User: The target is a tyrosine-type recombinase/integrase from Gammaproteobacteria.

Target sequence: MDFPIQEVTIDWKRLVAKRPLLLETLDEMPKYLLKPEVLELLEYETKPMHNLILDLMWTTGARISEVLAITPASFQDDGYEFGVILKTLKQGPGRPSKRSLQRSTKRYIPILERDLQKRLHSYLYMGKFRKDERIFPITRQAVSANIDRLIEQVGGEPPFKIGCHTFRHSFAVHLLLHGRPLKFVSQLLGHRSVESTEVYTNVLKFDGAHFLEGVEFH

Starting minibinder: MDAFELFQSRYGDASQRITREEFEELKEIAKADDGERKRLLAKLRAQGKDIVVRIFLAYEDELDEYVDQ

The predicted pose of the binder on its target:
């Protein structure tokens, strides 16, 4: 017997308006963007490589280091769905050792956005990458610098400093706002324990009335 | 600007709750294996540093970013 995943109607303007008080109230709450804000940033990013890097962090919750490690072999298509295998490295400062790479964890993230699948296929075809070649051959610092330039292009004042992991935090919040189970979100993020994911649930409790709307008890 | 100062500039409210010494300790916990990570976090909780643990859990990935800086 399967339990259906319930669809939720989300009031983005309300959530944007309430976010400053949440972030002011809870010091440990990571800075996050909401879907319309992410889509605006993606719209302004016209460079295909940088657009894909941001969109992958947004749609998969990947760490920037995981996105930058993607090769053509990372993508999987089993005839039912398309997705990416992400590899998490738990090495300290410096280069990872051969032993460290062999002990890293992997996780599979589906990529359901058809337009993203198409852009990835086109990018792979145009780039003619070898199977184990990195498809985004730039540094974490280069991605961060591009985000800063992107924010400057959008104009206005951003609500907070936006970095690479802001997109990953936004993914986590986005899934929880859509009623996905905490443990599932934790697994997609590659968290070593669900405790690391619990902080994001505060977006639900902080506006509990919004997330009780439509739930009938009688 | 060093790693702690950069962390403070990006995550001001959270970083105000931790000292520079705690920041360095959290960077070492981020690099630790699962068993050592669990032990070190339990040690912080025993010292009454629950807020420091919560900040680690929320910003663990960012701390990994700053390890190389």
């Amino acid at each position: 017997m399967d339990f259906p995943i319930q669809e939720v109607t989300i009031d983005w303007k309300r959530l944007v308006a309430k976010r400053p008080l949440l972030l002011e109230t809870l010091d440990e709450m990571p800075k996050y963007l909401l879907k319309p804000e992410v889509l605006e940033l993606l719209e302004y990013e016209t460079k295909p490589m940088h657009n894909l890097i941001l969109d992958l962090m947004w749609t998969t919750g990947a760490r920037i280091s995981e996105v930058l490690a993607i090769t053509p072999a990372s993508f999987q298509d089993d005839g039912y769905e398309f997705g990416v295998i992400l590899k998490t490295l738990k090495q300290g400062p410096g280069r990872p050792s051969k032993r460290s790479l062999q002990r890293s964890t992997k996780r599979y993230i589906p990529i359901l956005e058809r337009d993203l699948q198409k852009r990835l296929h086109s990018y792979l075809y145009m780039g003619k990458f070898r199977k184990d070649e990195r498809i985004f051959p730039i540094t974490r610092q280069a991605v961060s610098a591009n985000i800063d330039r992107l924010i400057e292009q959008v104009g206005g004042e951003p609500p907070f400093k936006i970095g690479c992991h802001t997109f990953r935090h936004s993914f986590a919040v986005h899934l929880l706002l859509h009623g996905r189970p905490l443990k599932f979100v934790s697994q997609l993020l590659g968290h070593r324990s669900v405790e690391s994911t619990e902080v994001y649930t505060n977006v639900l409790k902080f506006d509990g009335a919004h997330f009780l709307e439509g739930v009938e008890f009688h | 600007m060093d790693a702690f100062e950069l962390f403070q500039s990006r995550y001001g409210d959270a970083s105000q709750r931790i000292t520079r010494e705690e920041f360095e300790e959290l960077k070492e916990i981020a690099k630790a294996d699962d068993g050592e990570r669990k032990r070190l976090l339990a040690k912080l909780r025993a010292q009454g540093k629950d807020i420091v643990v919560r900040i680690f859990l929320a910003y663990e990935d960012e701390l990994d970013e700053y390890v190389d800086q």

All structures and binding outcomes here are computed predictions, not laboratory measurements.

The first trial changes the binder's Asp34 to Glu and Leu44 to Ile, both in helix 4. Asp34 forms a salt bridge with target Arg192, while Leu44 has no steady contact. Would this be a poorer binder in the predictions?

Reply: Yes, a poorer one, so the starting sequence remains the working design. The variant cannot be placed reliably on the target. The longer glutamate may fit the salt bridge less well, but either swap could be responsible.

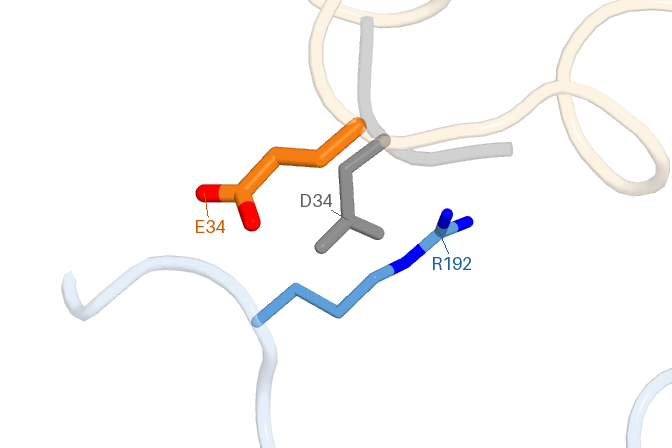
Asp34 to Glu beside target Arg192, with the old side chain gray, the new one orange and target residues blue. Each close-up shows one of several predicted models, with close polar atoms joined by dashes; the text follows the consensus of the predictions, so the two can differ.

User: Next come Asp34 to Gln and Asp61 to Asn. Asp34 pairs with target Arg192, and Asp61, in helix 5, with target Arg63 and Arg168. Is this variant predicted to be the better binder?

Reply: No, predicted far worse, with no dependable binding position. Both swaps replace an acid with a neutral amide, probably sacrificing attraction to those arginines, though their effects cannot be separated.

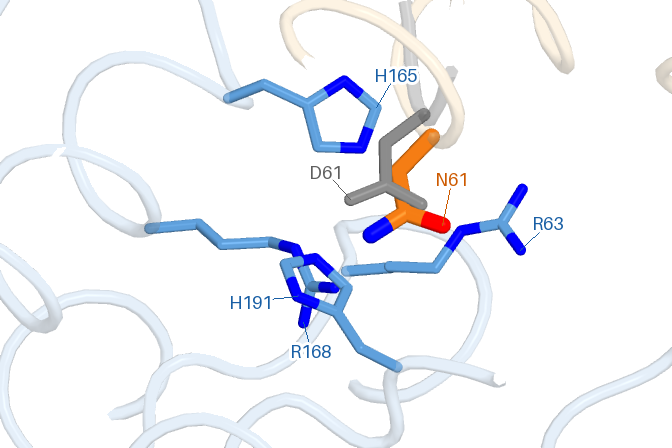
Asp61 to Asn, overlaid on the earlier pose, with target Arg63, His165, Arg168 and His191.

User: In helix 5, Ala58 rests against target Glu28, Pro30 and Val199, and Asp68 grazes target Pro93 and Gly94. What happens to predicted binding with Ala58 to Leu and Asp68 to Glu?

Reply: It gets weaker, and the binder's placement becomes uncertain. Leucine may be too bulky for the space alanine fills, although the other swap could contribute.

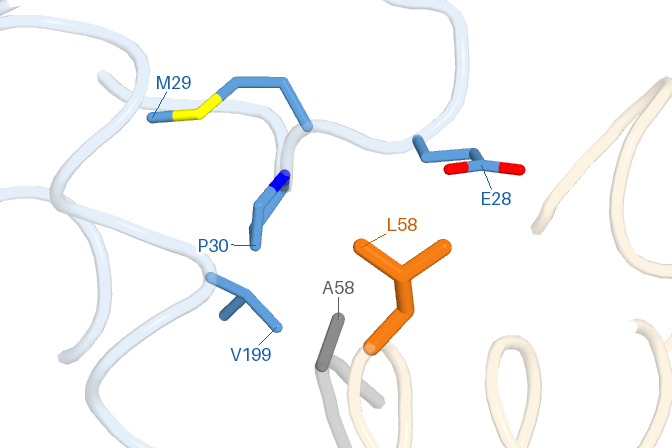
Ala58 to Leu among target Glu28, Met29, Pro30 and Val199.

User: The binder's Lys31, in helix 3, lies against target Gly92 and Pro93, and its terminal Gln69 brushes target Gln141. I'm curious whether Lys31 to Asn with Gln69 to Phe leaves the target bound more firmly.

Reply: No, about as firmly in the predictions, so neither is kept. Asn31 only skims target Lys90 and Arg99, and Phe69 finds no steady partner. The original contacts appear dispensable.

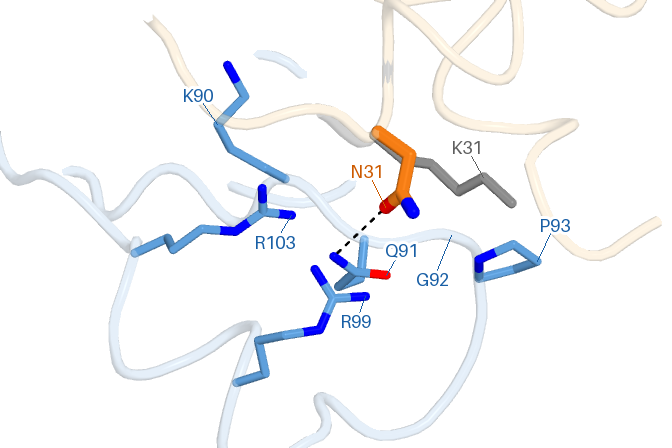
Lys31 to Asn near target Lys90, Gly92, Pro93 and Arg99.

User: Suppose Ala32 to Gln were present, in a binder loop whose backbone hydrogen-bonds to target Arg192. Would you expect a poorer binder?

Reply: Yes, a poorer one is predicted, without a well-defined pose. Glutamine has the same backbone atoms to offer, so its larger side chain may instead disturb how the loop sits.

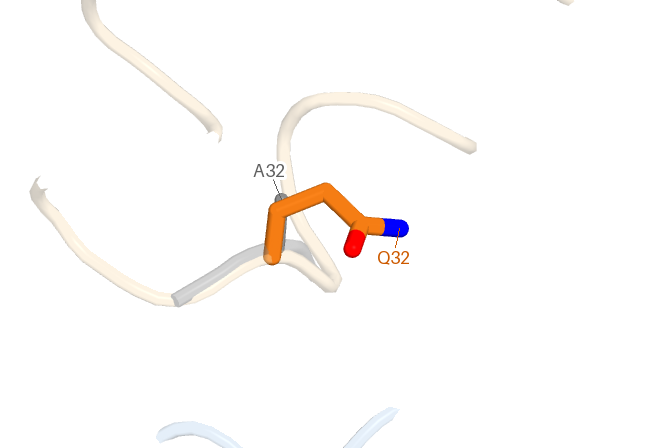
Ala32 to Gln, overlaid on the earlier pose, with no target residue close enough to draw.

User: This trial combines Ala58 to Leu with Tyr59 to His. Both original residues touch target Glu28 and Pro30; Ala58 also meets target Val199, and Tyr59 hydrogen-bonds to the backbone of target Met29. Is the variant predicted to bind better?

Reply: No, predicted far worse, and its contacts are too uncertain to read. The drop exceeds that of the earlier Leu58 variant, suggesting that the shorter histidine cannot reproduce tyrosine's packing and hydrogen bond. Neither swap is tested alone, however.

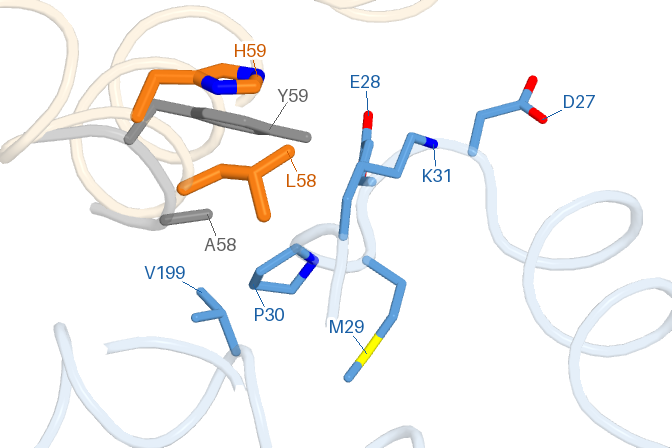
Ala58 to Leu and Tyr59 to His with target Glu28, Met29, Pro30 and Val199.

User: At the binder's tail, Val67 leans on target Pro93 and Gln69 lightly meets target Gln141. What happens if we go with Val67 to Ile and Gln69 to Asn?

Reply: Nothing really; predicted binding is roughly unchanged, and the working design stays. Ile67 just reaches target Gln91, and Asn69 grazes target Arg140 and Gln141. This edge of the interface seems to tolerate similar side chains.

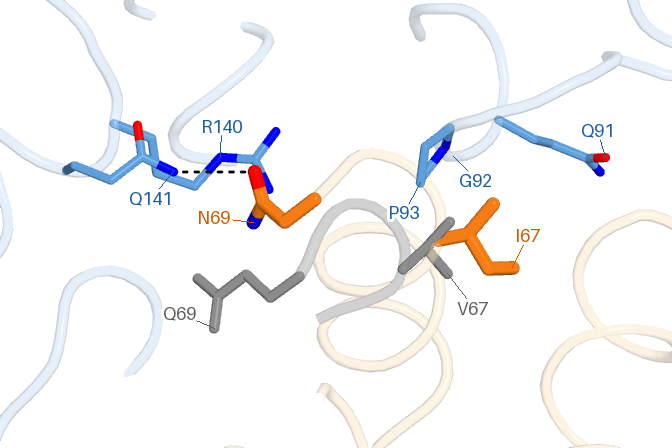
Val67 to Ile and Gln69 to Asn near target Gln91, Pro93, Arg140 and Gln141.

User: Would Lys31 to Gln with Glu60 to Lys hold the target more firmly? The binder's Lys31 touches target Gly92 and Pro93, while Glu60, in helix 5, forms a salt bridge with target Arg192 and a hydrogen bond with target Ser196.

Reply: No, far less firmly, by prediction, and no convincing arrangement emerges. Placing a positive charge beside Arg192 is the likelier cause, since position 31 tolerated asparagine, but the trial does not isolate it.

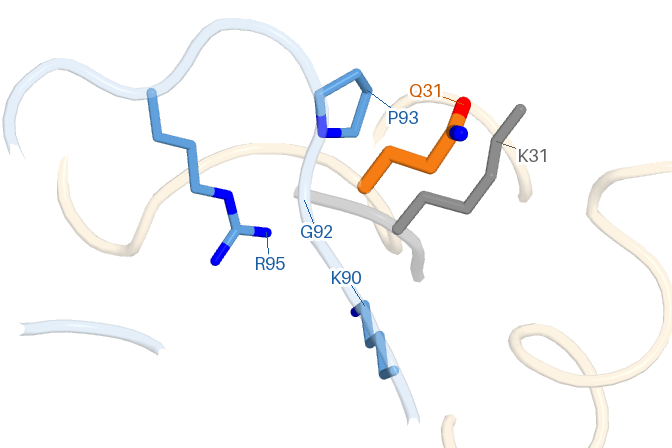
Lys31 to Gln beside target Lys90, Gly92, Pro93 and Arg95.

User: Suppose the binder carried Asp13 to Trp and Asp64 to Glu. Asp13, in helix 2, sits near the like-charged target Asp27, and Asp64, in helix 5, has no consistent contact. Would it be a poorer binder?

Reply: Yes, a much poorer one in the predictions, with its position unresolved. Removing a repulsion might seem helpful, but tryptophan's bulk or the longer acid at position 64 may cost more than it saves.

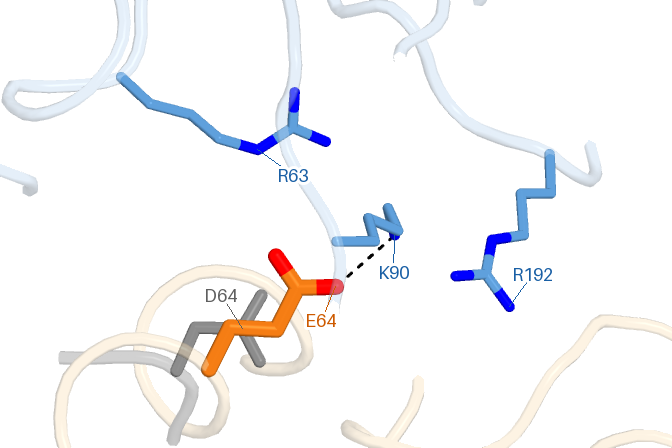
Asp64 to Glu with target Arg63, Lys90 and Arg192.

User: The binder's Ile29 brushes target Arg192, and its Lys31 rests on target Gly92 and Pro93. Is Ile29 to Leu with Lys31 to Glu predicted to be better?

Reply: No, predicted worse. There is no trustworthy pose, so the contacts cannot tell us whether the charge reversal or leucine's different branching matters.

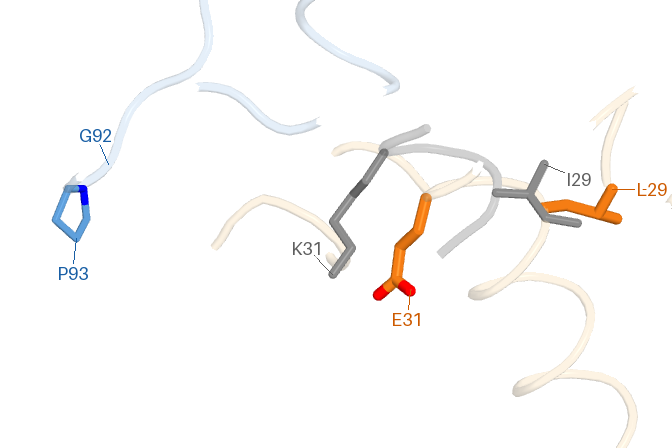
Lys31 to Glu and Ile29 to Leu near target Gly92 and Pro93.

User: Arg17, in binder helix 2, lies against target Asp27 and forms a salt bridge with it. What happens with Arg17 to Trp?

Reply: Predicted binding gets weaker, and the binder has no clear seat on the target. A large, mostly nonpolar ring is probably a poor partner for that carboxylate.

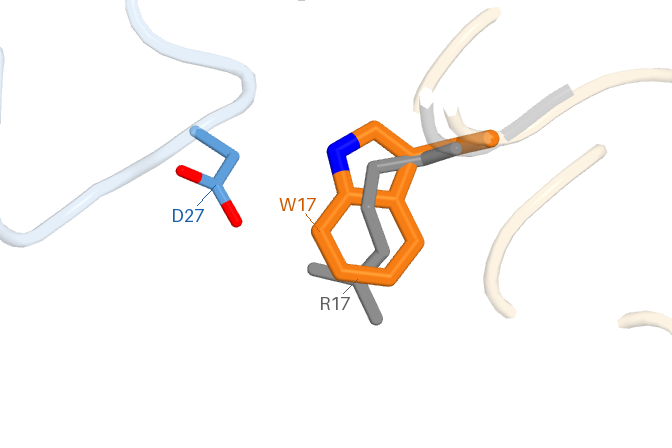
Arg17 to Trp beside target Asp27.

User: I'm curious about Ala32 to Gly, at the loop position whose backbone bonds to target Arg192. Is the target expected to be bound more firmly?

Reply: No, less firmly in the model. Gly32 keeps only a faint contact with Arg192, although binder Ala14 now meets target Asp27. With glutamine also unfavorable, alanine may suit this loop by being small without glycine's flexibility.

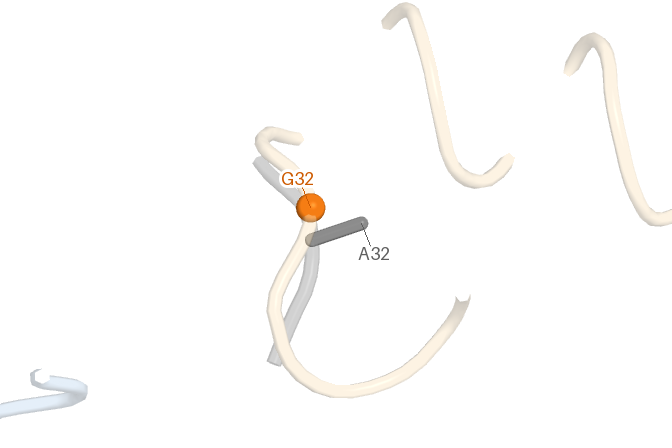
Ala32 to Gly, with no target residue near enough to show.

User: Suppose Arg17 to His and Lys38 to Glu were present. Arg17 pairs with target Asp27, while Lys38, in helix 4, has no lasting contact. Would this become a poorer binder?

Reply: No, it is predicted to be a better one, and both swaps enter the working design. His17 sits against Asp27 and hydrogen-bonds to it, and binder Gln16 gains a hydrogen bond there too. A compact polar ring may suit this spot better than arginine or tryptophan. Glu38 lies near the like-charged target Glu195, which offers no obvious benefit, but neither swap can take the credit alone.

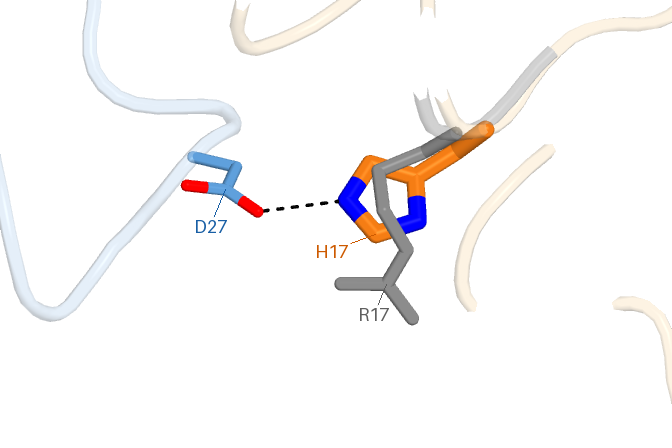
Arg17 to His beside target Asp27.

User: Glu62, in binder helix 5, contacts target His165 and hydrogen-bonds to target His169. Is Glu62 to Phe predicted to beat the new working design?

Reply: No, predicted comparable, and it is not kept. Phe62 has no steady contact, but gains elsewhere may compensate: binder Ala14 and Tyr59 hydrogen-bond to the backbone of target Asp27 and Glu28, respectively, and binder Glu65 meets target Ile64.

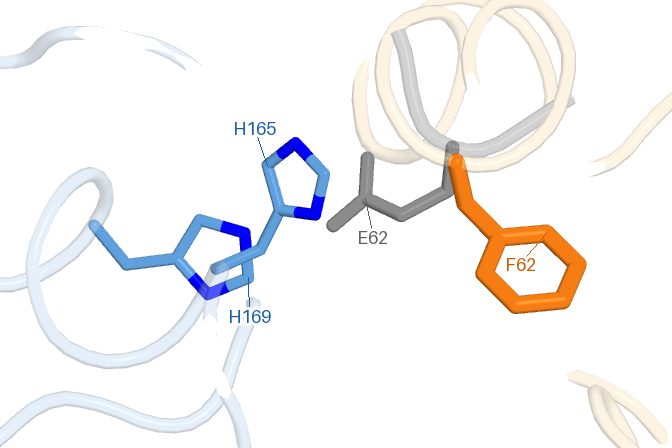
Glu62 to Phe with target His165 and His169.

User: In the working design, Asp61 has salt bridges to target Arg63 and Arg168 and a hydrogen bond to target His191. What happens with Asp61 to Glu?

Reply: Computed binding gets weaker. Glu61 retains the salt bridges but loses the bond to His191. Charge alone seems insufficient here, and aspartate's shorter reach probably positions the carboxylate better.

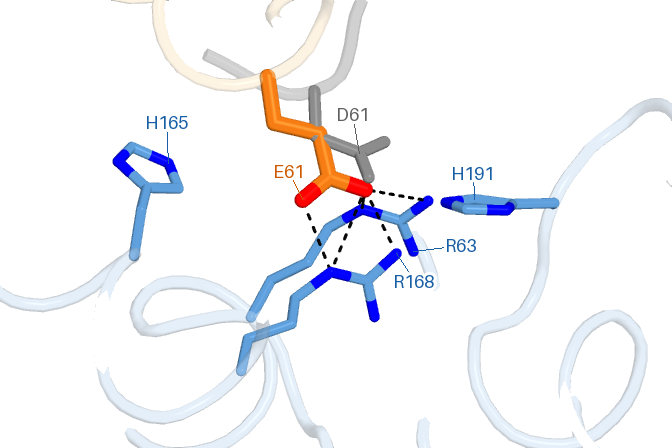
Asp61 to Glu among target Arg63, His165, Arg168 and His191.

User: Gly12, in binder helix 2, makes no steady contact with the target. Does Gly12 to Pro leave the target bound more firmly?

Reply: Yes, more firmly, as predicted, so it joins the working design. Pro12 has no regular target partner either, and direct contacts do not explain the gain. Proline restricts the backbone and might steady the segment facing target Asp27.

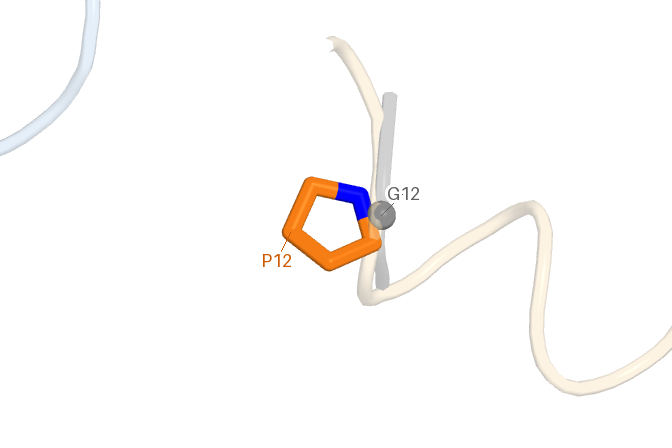
Gly12 to Pro, with no target residue within drawing distance.

User: Suppose Glu62 to Thr were present, where the binder's glutamate still touches target His165 and bonds to target His169. Would that make a poorer binder?

Reply: Yes, a far poorer one is predicted. Thr62 only grazes target Pro30 and His169, and the binder shifts. Its backbone gains hydrogen bonds from Ala30 to target Lys90 and from Lys31 and Asp33 to target Gln91, while its Arg54 and Asp61 lose their packing against target Glu28 and Arg63, respectively. Phenylalanine also gave up the histidine contacts at little cost, so the trouble may be threonine's branched shape, which suits helices poorly.

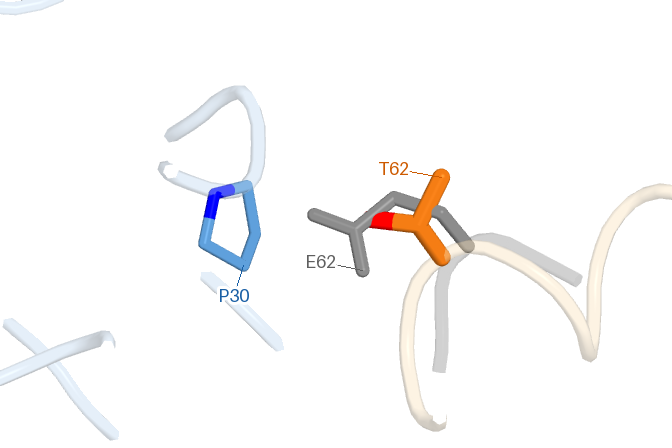
Glu62 to Thr near target Pro30, with the old binder overlaid on the new pose.

User: Which design is best overall, and what does this target want from a binder?

Reply: The best carries Gly12 to Pro, Arg17 to His and Lys38 to Glu. It is predicted to bind far better than the start, with a confidently modelled interface.

Final sequence: MDAFELFQSRYPDASQHITREEFEELKEIAKADDGERERLLAKLRAQGKDIVVRIFLAYEDELDEYVDQ

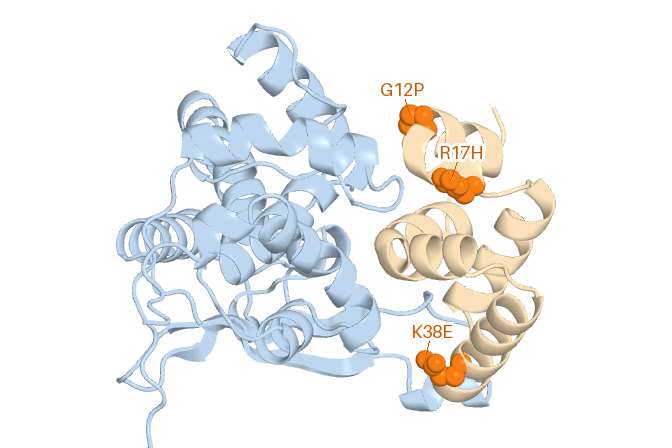
The whole final complex, with the target pale blue, the binder pale orange and side chains that differ from the start as orange spheres.

The predictions favor acids facing the target's arginines: binder Asp61 at Arg63 and Arg168, where length matters as well as charge, and binder Asp34 and Glu60 at Arg192, though those were changed only alongside other swaps. Binder Arg45 and Arg54 pair with target Glu195 and Glu28, and binder Leu57 rests against target Glu195 and Ser196, but these positions were never varied.

They also favor a small Ala58 and an aromatic Tyr59 against target Pro30, alanine at binder loop position 32, and proline at position 12. Compact, polar His17 appears to suit target Asp27, at least in a binder that also has Glu38. The binder's positions 67 and 69 look more forgiving.

The predictions argue against neutralizing or reversing the acids that face arginine, lengthening Asp61, or putting tryptophan at binder position 17 or threonine at 62. Less certainly, they also discourage added bulk at 13 and 58.